# Side-chain replacements in a nanobody against 5-hydroxyisourate hydrolase

The target was 5-hydroxyisourate hydrolase, an enzyme of uric acid breakdown. Its binding site was a patch of strands and loops, and the binder was a nanobody.

Target sequence: MADGNGERSHITTHILDTGTGRPASGVKATLEAKTASGWQEIGSGSTDADGRIKNLGPVQVEAGRYRISFETGGYFGKQGTESFFPAVSIDFFVNDVDEHYHVPLLISPFAYSTYRGS

Starting nanobody: EVQLVESGGGLVQPGGSLRLSCAASGFTFLLYGMSWVRQAPGKGLEWIGRINMSEEAKYNPSLKSLVTISRDNSKNTLYLQMNSLRAEDTATYYCAKSRPVGGYSTGINYLDYWGQGTTVTVSS

Folding the sequences together gives this model.
């Protein structure tokens, strides 16, 4: 958690490969906001060695509907692992802008799960 | 740096209409709520309304029938349409950027950047 030493994205994620028990490195993710004109990209990045993305998006966002899309198929493909999902997209709300929103992703070749973390 | 530049002010006769514009730069316009505020000569600040990133607008109830706020995210521009203007609508009109807020926000407490204002005079 950024504790006054720098800006942190209002929305964060962490990807764990449950098949290996290790963080999923090199997964491209795109963060979008739903506007009156449709989905607008507001940030992107790839996971680091710890499975996290620094500077995924803005430090502060408006209340609204957001979506993170993850290129999980590419991750497994680089390992030579057959997988079912080419990508994972997760819709969620930001309703209280004073809260932090952490949206982790747990992946394996044929399953995934997500939850609101902390 | 955040910049907000209002335009479209001037002299208008009572009963007339006027559209003000606010050109925004230095931030990702479509991600922020924007507000209009006015100040009549010798008076305090009066919040007019706010429009969010979904283009939903909320208005000061006393002004709701007189004004319409809109935005054009492709041009980074905020608009204020005013109709049936009266002498008491003479004021300097300011465009302001909100810091992010949840849902509805009234008043000026969440406005972090302001333009220089444009003056509207309603007079014969």
């Amino acid at each position: 958690m950024a504790d006054g030493n720098g800006e942190r994205s209002h929305i964060t994620t962490h990807i764990l490969d449950t098949g290996t028990g290790r963080p999923a490195s090199g997964v491209k993710a795109t963060l979008e906001a739903k506007t009156a004109s449709g989905w607008q990209e507001i940030g992107s990045g790839s996971t680091d060695a710890d499975g996290r993305i620094k500077n995924l998006g803005p430090v502060q966002v408006e209340a609204g509907r957001y979506r993170i899309s993850f290129e999980t198929g590419g991750y497994f493909g680089k390992q030579g692992t057959e997988s079912f999902f080419p990508a994972v997209s997760i819709d969620f709300f930001v309703n209280d802008v004073d809260e932090h929103y952490h949206v982790p992703l747990l992946i394996s070749p044929f399953a995934y799960s997500t939850y609101r973390g902390s | 740096e955040v910049q907000l530049v209002e335009s479209g002010g001037g002299l208008v006769q009572p009963g007339g209409s006027l559209r003000l514009s606010c050109a925004a730069s230095g931030f990702t316009f479509l991600l922020y709520g924007m507000s209009w505020v006015r100040q009549a000569p010798g008076k305090g600040l009066e919040w007019i309304g706010r429009i969010n990133m979904s283009e939903e607008a909320k208005y000061n109830p006393s002004l709701k029938s007189l004004v319409t706020i809109s935005r054009d995210n492709s041009k980074n521009t905020l608009y204020l349409q005013m109709n049936s203007l009266r002498a008491e609508d003479t004021a300097t009109y300011y465009c302001a950027k909100s810091r992010p807020v949840g849902g509805y926000s009234t008043g000026i407490n969440y406005l972090d950047y302001w333009g220089q204002g444009t003056t509207v005079t309603v007079s014969s």

The site included target A33, K34, Q40, I42 and Y66 in strands, with the loop segments T35–S37, Q60–A63 and N95–V97. Numbering runs sequentially along each chain and follows no antibody scheme. All structures and binding effects here were predicted by a model, and none was measured experimentally.

In the starting nanobody's first binding loop, CDR1, L30 rested against target T35 and Q40, and L31 against target I42. In CDR2, R50 formed a salt bridge with target E62, M53 met target E62 and Y66, and E55 lay against target A36. In CDR3, P100 sat on target Q60 and V61. Each candidate was built from the best design so far, called the working design, and compared with it.

## L31H/R50K/N52R/S54D

The first candidate replaced L31, which contacted target I42, and R50, the partner of target E62. It also changed N52, which grazed target E62, and S54, which grazed target K34 and A36.

Binding was predicted to diminish sharply, and the starting design stayed. The model could not place this nanobody reliably. Lost hydrophobic contact or a disturbed salt bridge were plausible causes, but the replacements could not be separated.

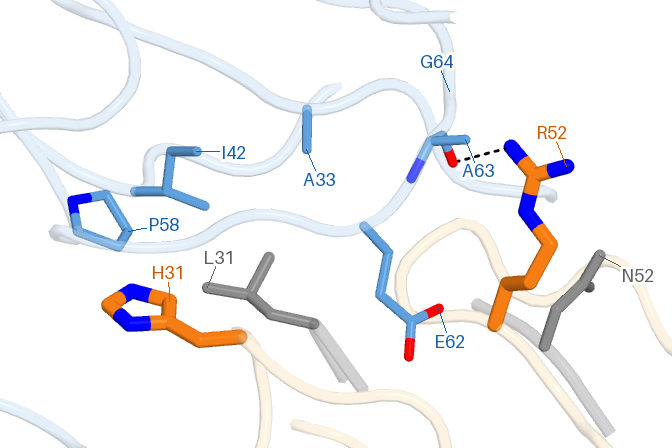
L31H and N52R near target A33, I42 and E62, with old side chains in gray, new ones in orange and target residues in blue. Each close-up shows one of several predicted models, with close polar atoms joined by dashes; the discussion ignores those that don't recur across predictions.

## L30V

In CDR1, the leucine lying against target T35 and Q40 was shortened to valine.

This was predicted to boost binding, and the candidate became the working design. V30 kept both contacts, while binder L31 gained target Q40 and framework N73 formed a hydrogen bond to target S37. The smaller side chain may have let neighboring residues settle closer to the target.

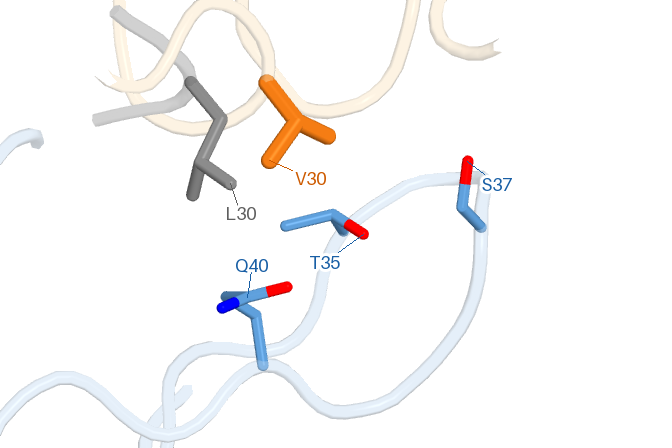
L30V beside target T35, S37 and Q40.

## S54T/G103D

Both binder positions had only light contacts, S54 with target K34 and A36, and G103 in CDR3 with target A63.

The pair was predicted to be tolerated without benefit and was not kept. T54 packed against target T35 and D103 remained peripheral, but binder N73 lost its hydrogen bond to target S37. Gain and loss may have cancelled.

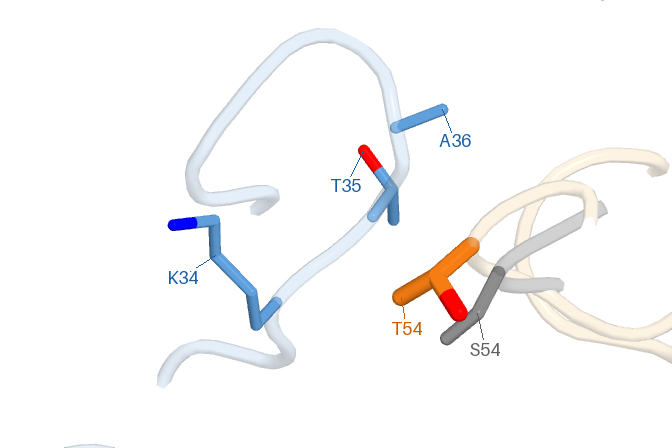
S54T beside target K34, T35 and A36.

## S54A

This replacement removed only the hydroxyl of S54, which brushed target K34 and A36.

Predicted binding was essentially unchanged, so the working design kept serine. A54 still skimmed target A36, suggesting that the hydroxyl contributed little.

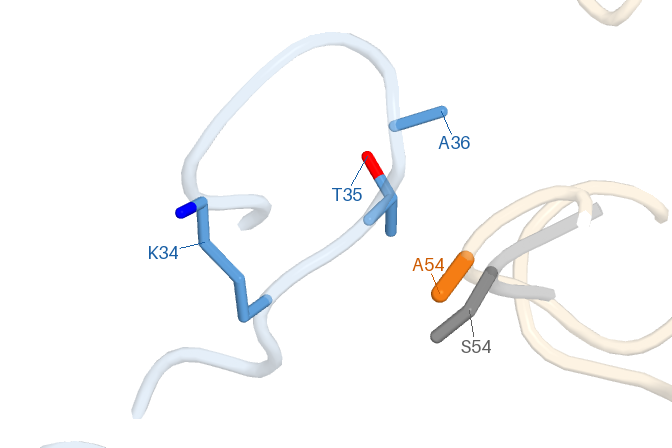
S54A with target K34, T35 and A36.

## I108L

I108 in CDR3, which had no persistent target contact, became its isomer leucine.

The calculation neither favored nor disfavored this, and isoleucine stayed. L108 also made no lasting contact, which probably explained why its different branching mattered so little.

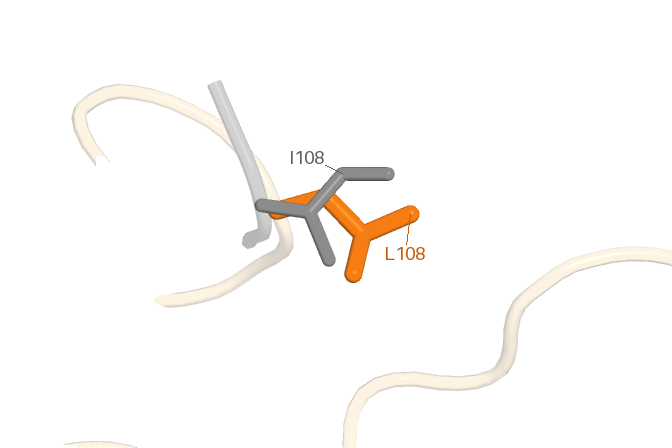
I108L, with no target residue near enough to be drawn.

## N52D/V101L/G102A/G103F

Binder V101 used its backbone to hydrogen-bond with target E62 and the backbone of target A63. The others made glancing contacts: N52 with target E62, G102 with target A63 and V97, and G103 with target A63.

The candidate was predicted to bind worse and was dropped. L101 lacked those hydrogen bonds, A102 and F103 only skimmed the surface, D52 had no stable contact, and binder N73 lost its bond to target S37. Enlarging consecutive residues may have shifted the CDR3 backbone out of position.

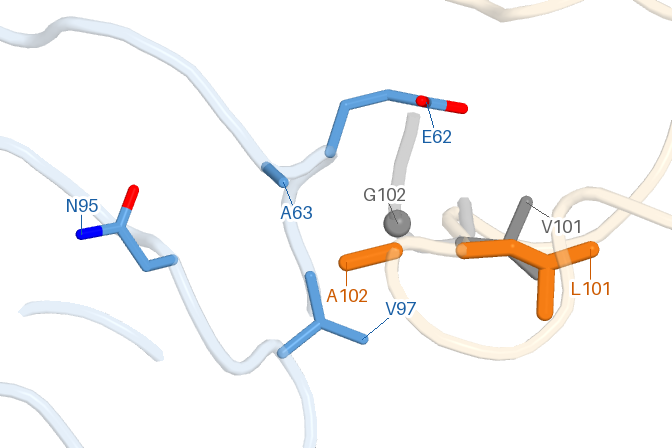
V101L and G102A near target E62, A63, N95 and V97.

## S54N/P100Y/G103P/T106S

Binder P100 nestled against target Q60, V61 and E62. S54 lightly touched target K34 and A36, G103 grazed target A63, and T106 in CDR3 had no regular partner.

The combination was strongly disfavored by the calculation and set aside. No dependable complex emerged. Because proline restricts the backbone, removing one and adding another might have reshaped CDR3, although no single replacement could be blamed.

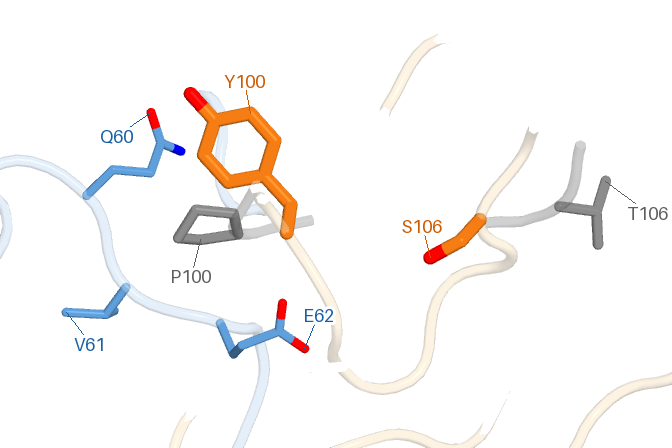
P100Y and T106S, laid onto the working design's pose, with target Q60, V61 and E62.

## L31K

Lysine replaced the CDR1 leucine that packed against target Q40 and I42.

This was predicted to be severely damaging, and leucine was retained. The model found no convincing binding arrangement. Target I42 offered a hydrophobic surface, where a charged amine would probably give up water without finding a compensating partner.

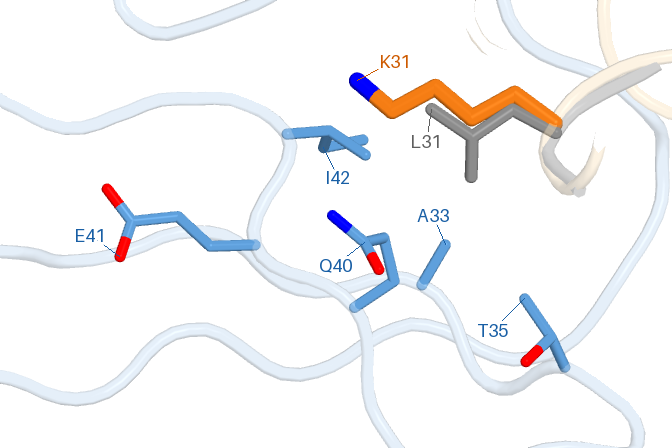
L31K, superimposed on the working design's pose, near target A33, T35, Q40 and I42.

## R50Q

Binder R50, the salt-bridge partner of target E62, became a shorter, neutral glutamine.

The candidate was predicted to bind far worse and was discarded. Its position on the target was uncertain. As the sole replacement, it suggested that arginine's charge, reach or both were needed opposite target E62.

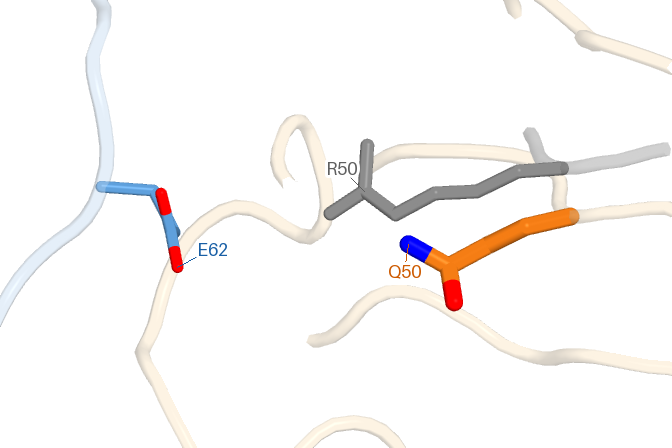
R50Q with target E62.

## E55G

This replacement removed the CDR2 glutamate side chain that lay against target A36.

It was expected to help binding and entered the working design. G55 only grazed target A36, and binder P100 stopped packing against target E62, so the contacts did not explain the gain. Glycine may have eased the loop's geometry, or losing a negative charge may have suited this acidic target.

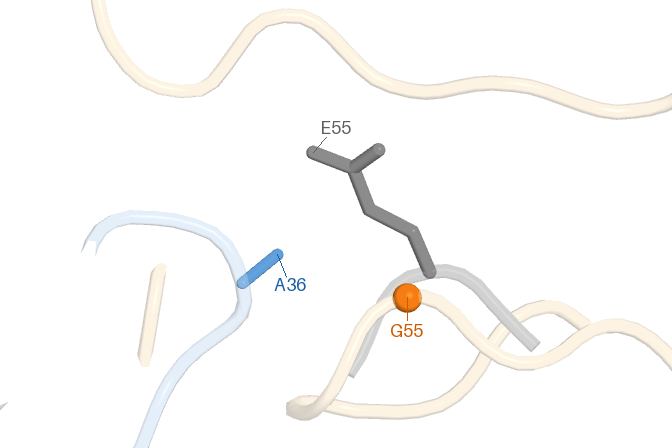
E55G next to target A36.

## S54M/V101T

Binder S54 now skimmed target K34, T35 and A36, while the backbone of V101 bonded to target E62 and A63.

Together the replacements were expected to hurt binding, and neither was carried forward. T101 preserved the backbone bonds and M54 added no firm contact, but binder M53 lost its packing against target T35. The longer methionine may have displaced its neighbor, though the more polar threonine could also have contributed.

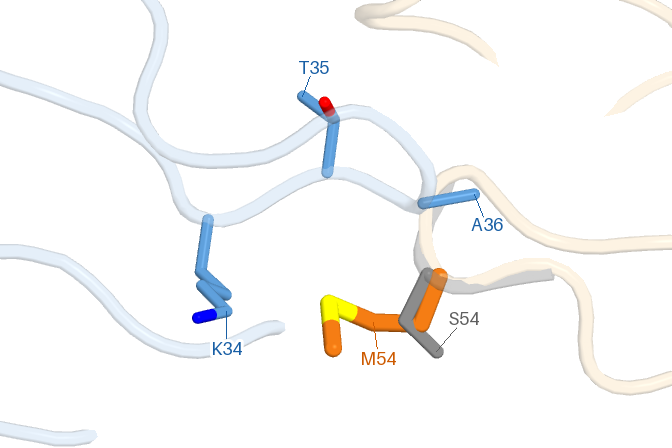
S54M alongside target K34, T35 and A36.

## L31F/S54A/G102S/Y110G

Binder L31 rested on target Q40 and I42. S54 brushed target K34–A36, G102 brushed target E62, A63 and V97, and Y110 in CDR3 had no consistent contact.

The set was predicted to be advantageous and was adopted whole. F31 spread across target A33, T35, Q40 and I42, while binder V30 gave up target Q40. S102 hydrogen-bonded to the backbone of target N95 and V97. A54 remained peripheral, and G110 found no steady partner. The broad aromatic ring and the new hydroxyl were both plausible contributors, but neither was tested alone.

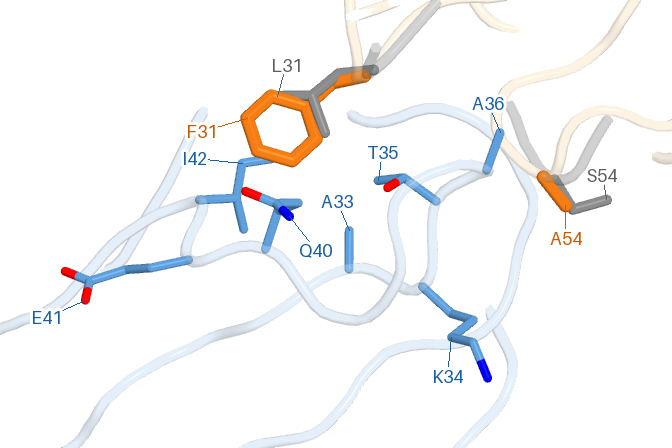
L31F and S54A with target A33–A36 and Q40–I42.

## A54D/S102G

Aspartate replaced A54, at the edge of target K34–A36. S102, bonded to the backbone of target N95 and V97, reverted to glycine.

Predicted binding fell steeply, and the working design stood. No trustworthy placement was found. Glycine lacked the bonding hydroxyl, but earlier designs had docked with G102, so a charge at binder position 54 may have added to the damage.

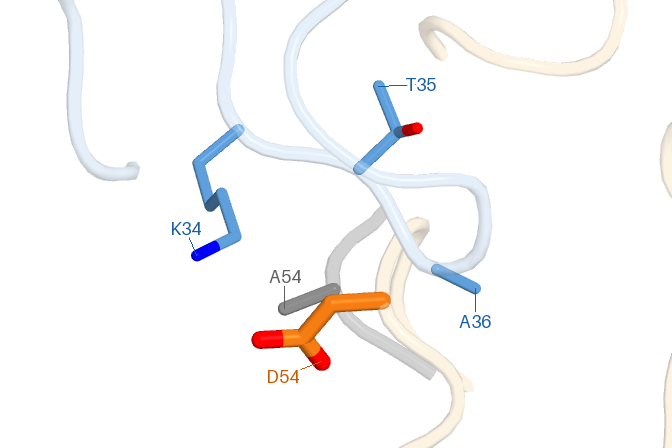
A54D, overlaid on the working design's pose, beside target K34, T35 and A36.

## A54I/P100M

This candidate enlarged A54, which lightly touched target K34–A36, and replaced P100, again seated against target Q60, V61 and E62.

It was heavily disfavored by the calculation and rejected. The model could not settle on a complex. As with P100Y, losing the proline ring may have unsettled CDR3, but crowding by isoleucine was also possible.

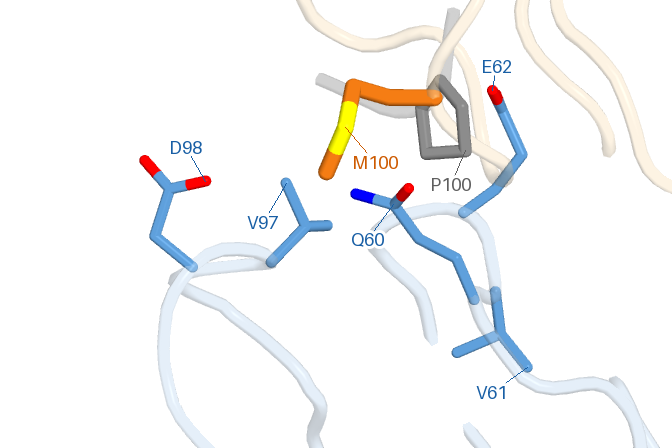
P100M, laid onto the working design's pose, near target Q60, V61, E62 and V97.

## G33K

G33 in CDR1, whose backbone hydrogen-bonded to target E62, became lysine.

The replacement was expected to hurt binding greatly, so glycine stayed. No reliable pose was obtained. Although lysine can pair with glutamate, the binder backbone already lay close to target E62, probably leaving little room for a long side chain.

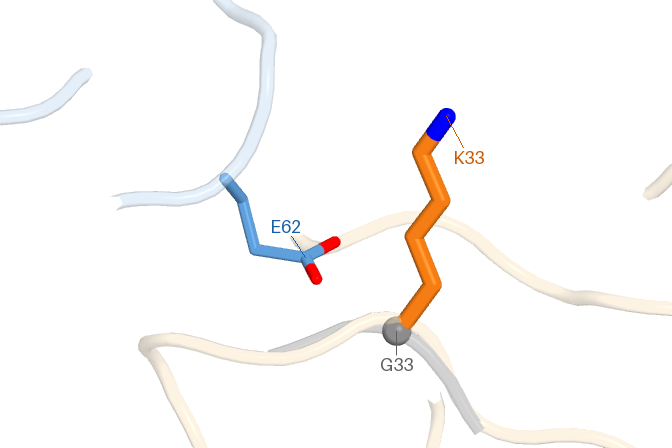
G33K, superimposed on the working design's pose, with target E62.

## G103Q/Y104G

In CDR3, G103 made passing contact with target A63, and Y104 had no stable partner.

The candidate was predicted to bind better and became the working design. Q103 packed against target N95, and their backbones formed a hydrogen bond, while G104 made no lasting contact. Glutamine may have supplied contact surface while the new glycine let the loop bend, though their effects were not separated.

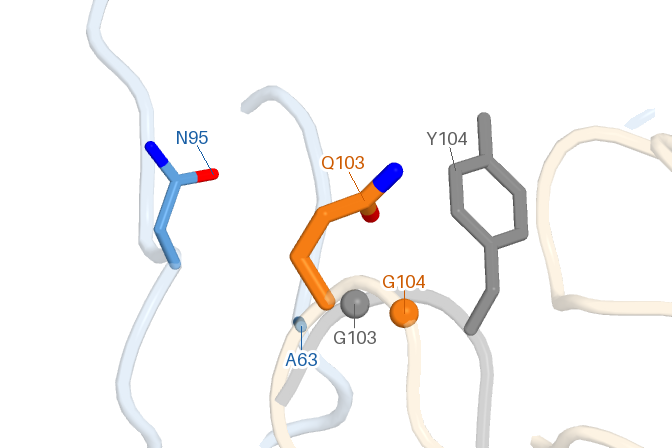
G103Q and Y104G near target A63 and N95.

## S102D

Binder S102, now hydrogen-bonded to target D96 and the backbone of target V97, became aspartate.

This was predicted to diminish binding severely, and serine was kept. D102 retained the bond to target V97 but placed a negative charge beside target D96. Binder Q103 lost its packing and hydrogen bond with target N95, and framework R71 lost its packing on target A36. Repulsion between the carboxylates likely disturbed the wider interface.

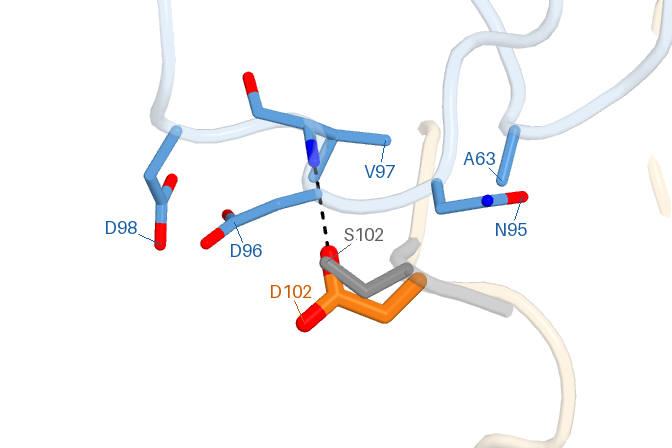
S102D among target A63, N95, D96, V97 and D98.

## The resulting design

The best design overall carried L30V/L31F/S54A/E55G/G102S/G103Q/Y104G/Y110G. It was predicted to bind far better than the starting nanobody, with a confidently modelled interface.

Final nanobody: EVQLVESGGGLVQPGGSLRLSCAASGFTFVFYGMSWVRQAPGKGLEWIGRINMAGEAKYNPSLKSLVTISRDNSKNTLYLQMNSLRAEDTATYYCAKSRPVSQGSTGINGLDYWGQGTTVTVSS

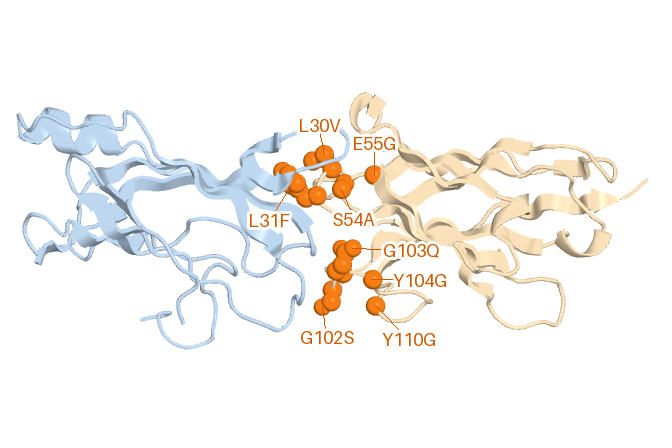
The whole final complex, with the target in pale blue, the binder in pale orange and side chains that differ from the start as orange spheres.

## What the predictions favored

Against target A33, T35, Q40 and I42, the predictions favored hydrophobic binder residues: a compact V30 and, as part of a combined change, an aromatic F31. Binder M53, never varied, covered target A33, T35, E62 and Y66 and bonded backbone to backbone with target A36. Framework R71 and N73 added contacts with target A36 and S37, respectively.

Around target E62, the preferred designs kept the long, positive R50 and the minimal G33. In CDR3 they kept P100 against target Q60 and V61, and the V101 backbone bonded to target A63. The target's N95–V97 loop was best matched by neutral polar residues, S102 and Q103.

The calculations argued against lysine at binder positions 31 and 33, glutamine at 50, and an acid at 102 facing target D96. Replacing binder P100, or putting a bulky or charged residue at 54, was also disfavored, though only ever tested alongside other changes. Beside target A36, the predictions favored keeping the binder small, with serine, alanine or threonine tolerated at 54 and glycine preferred at 55.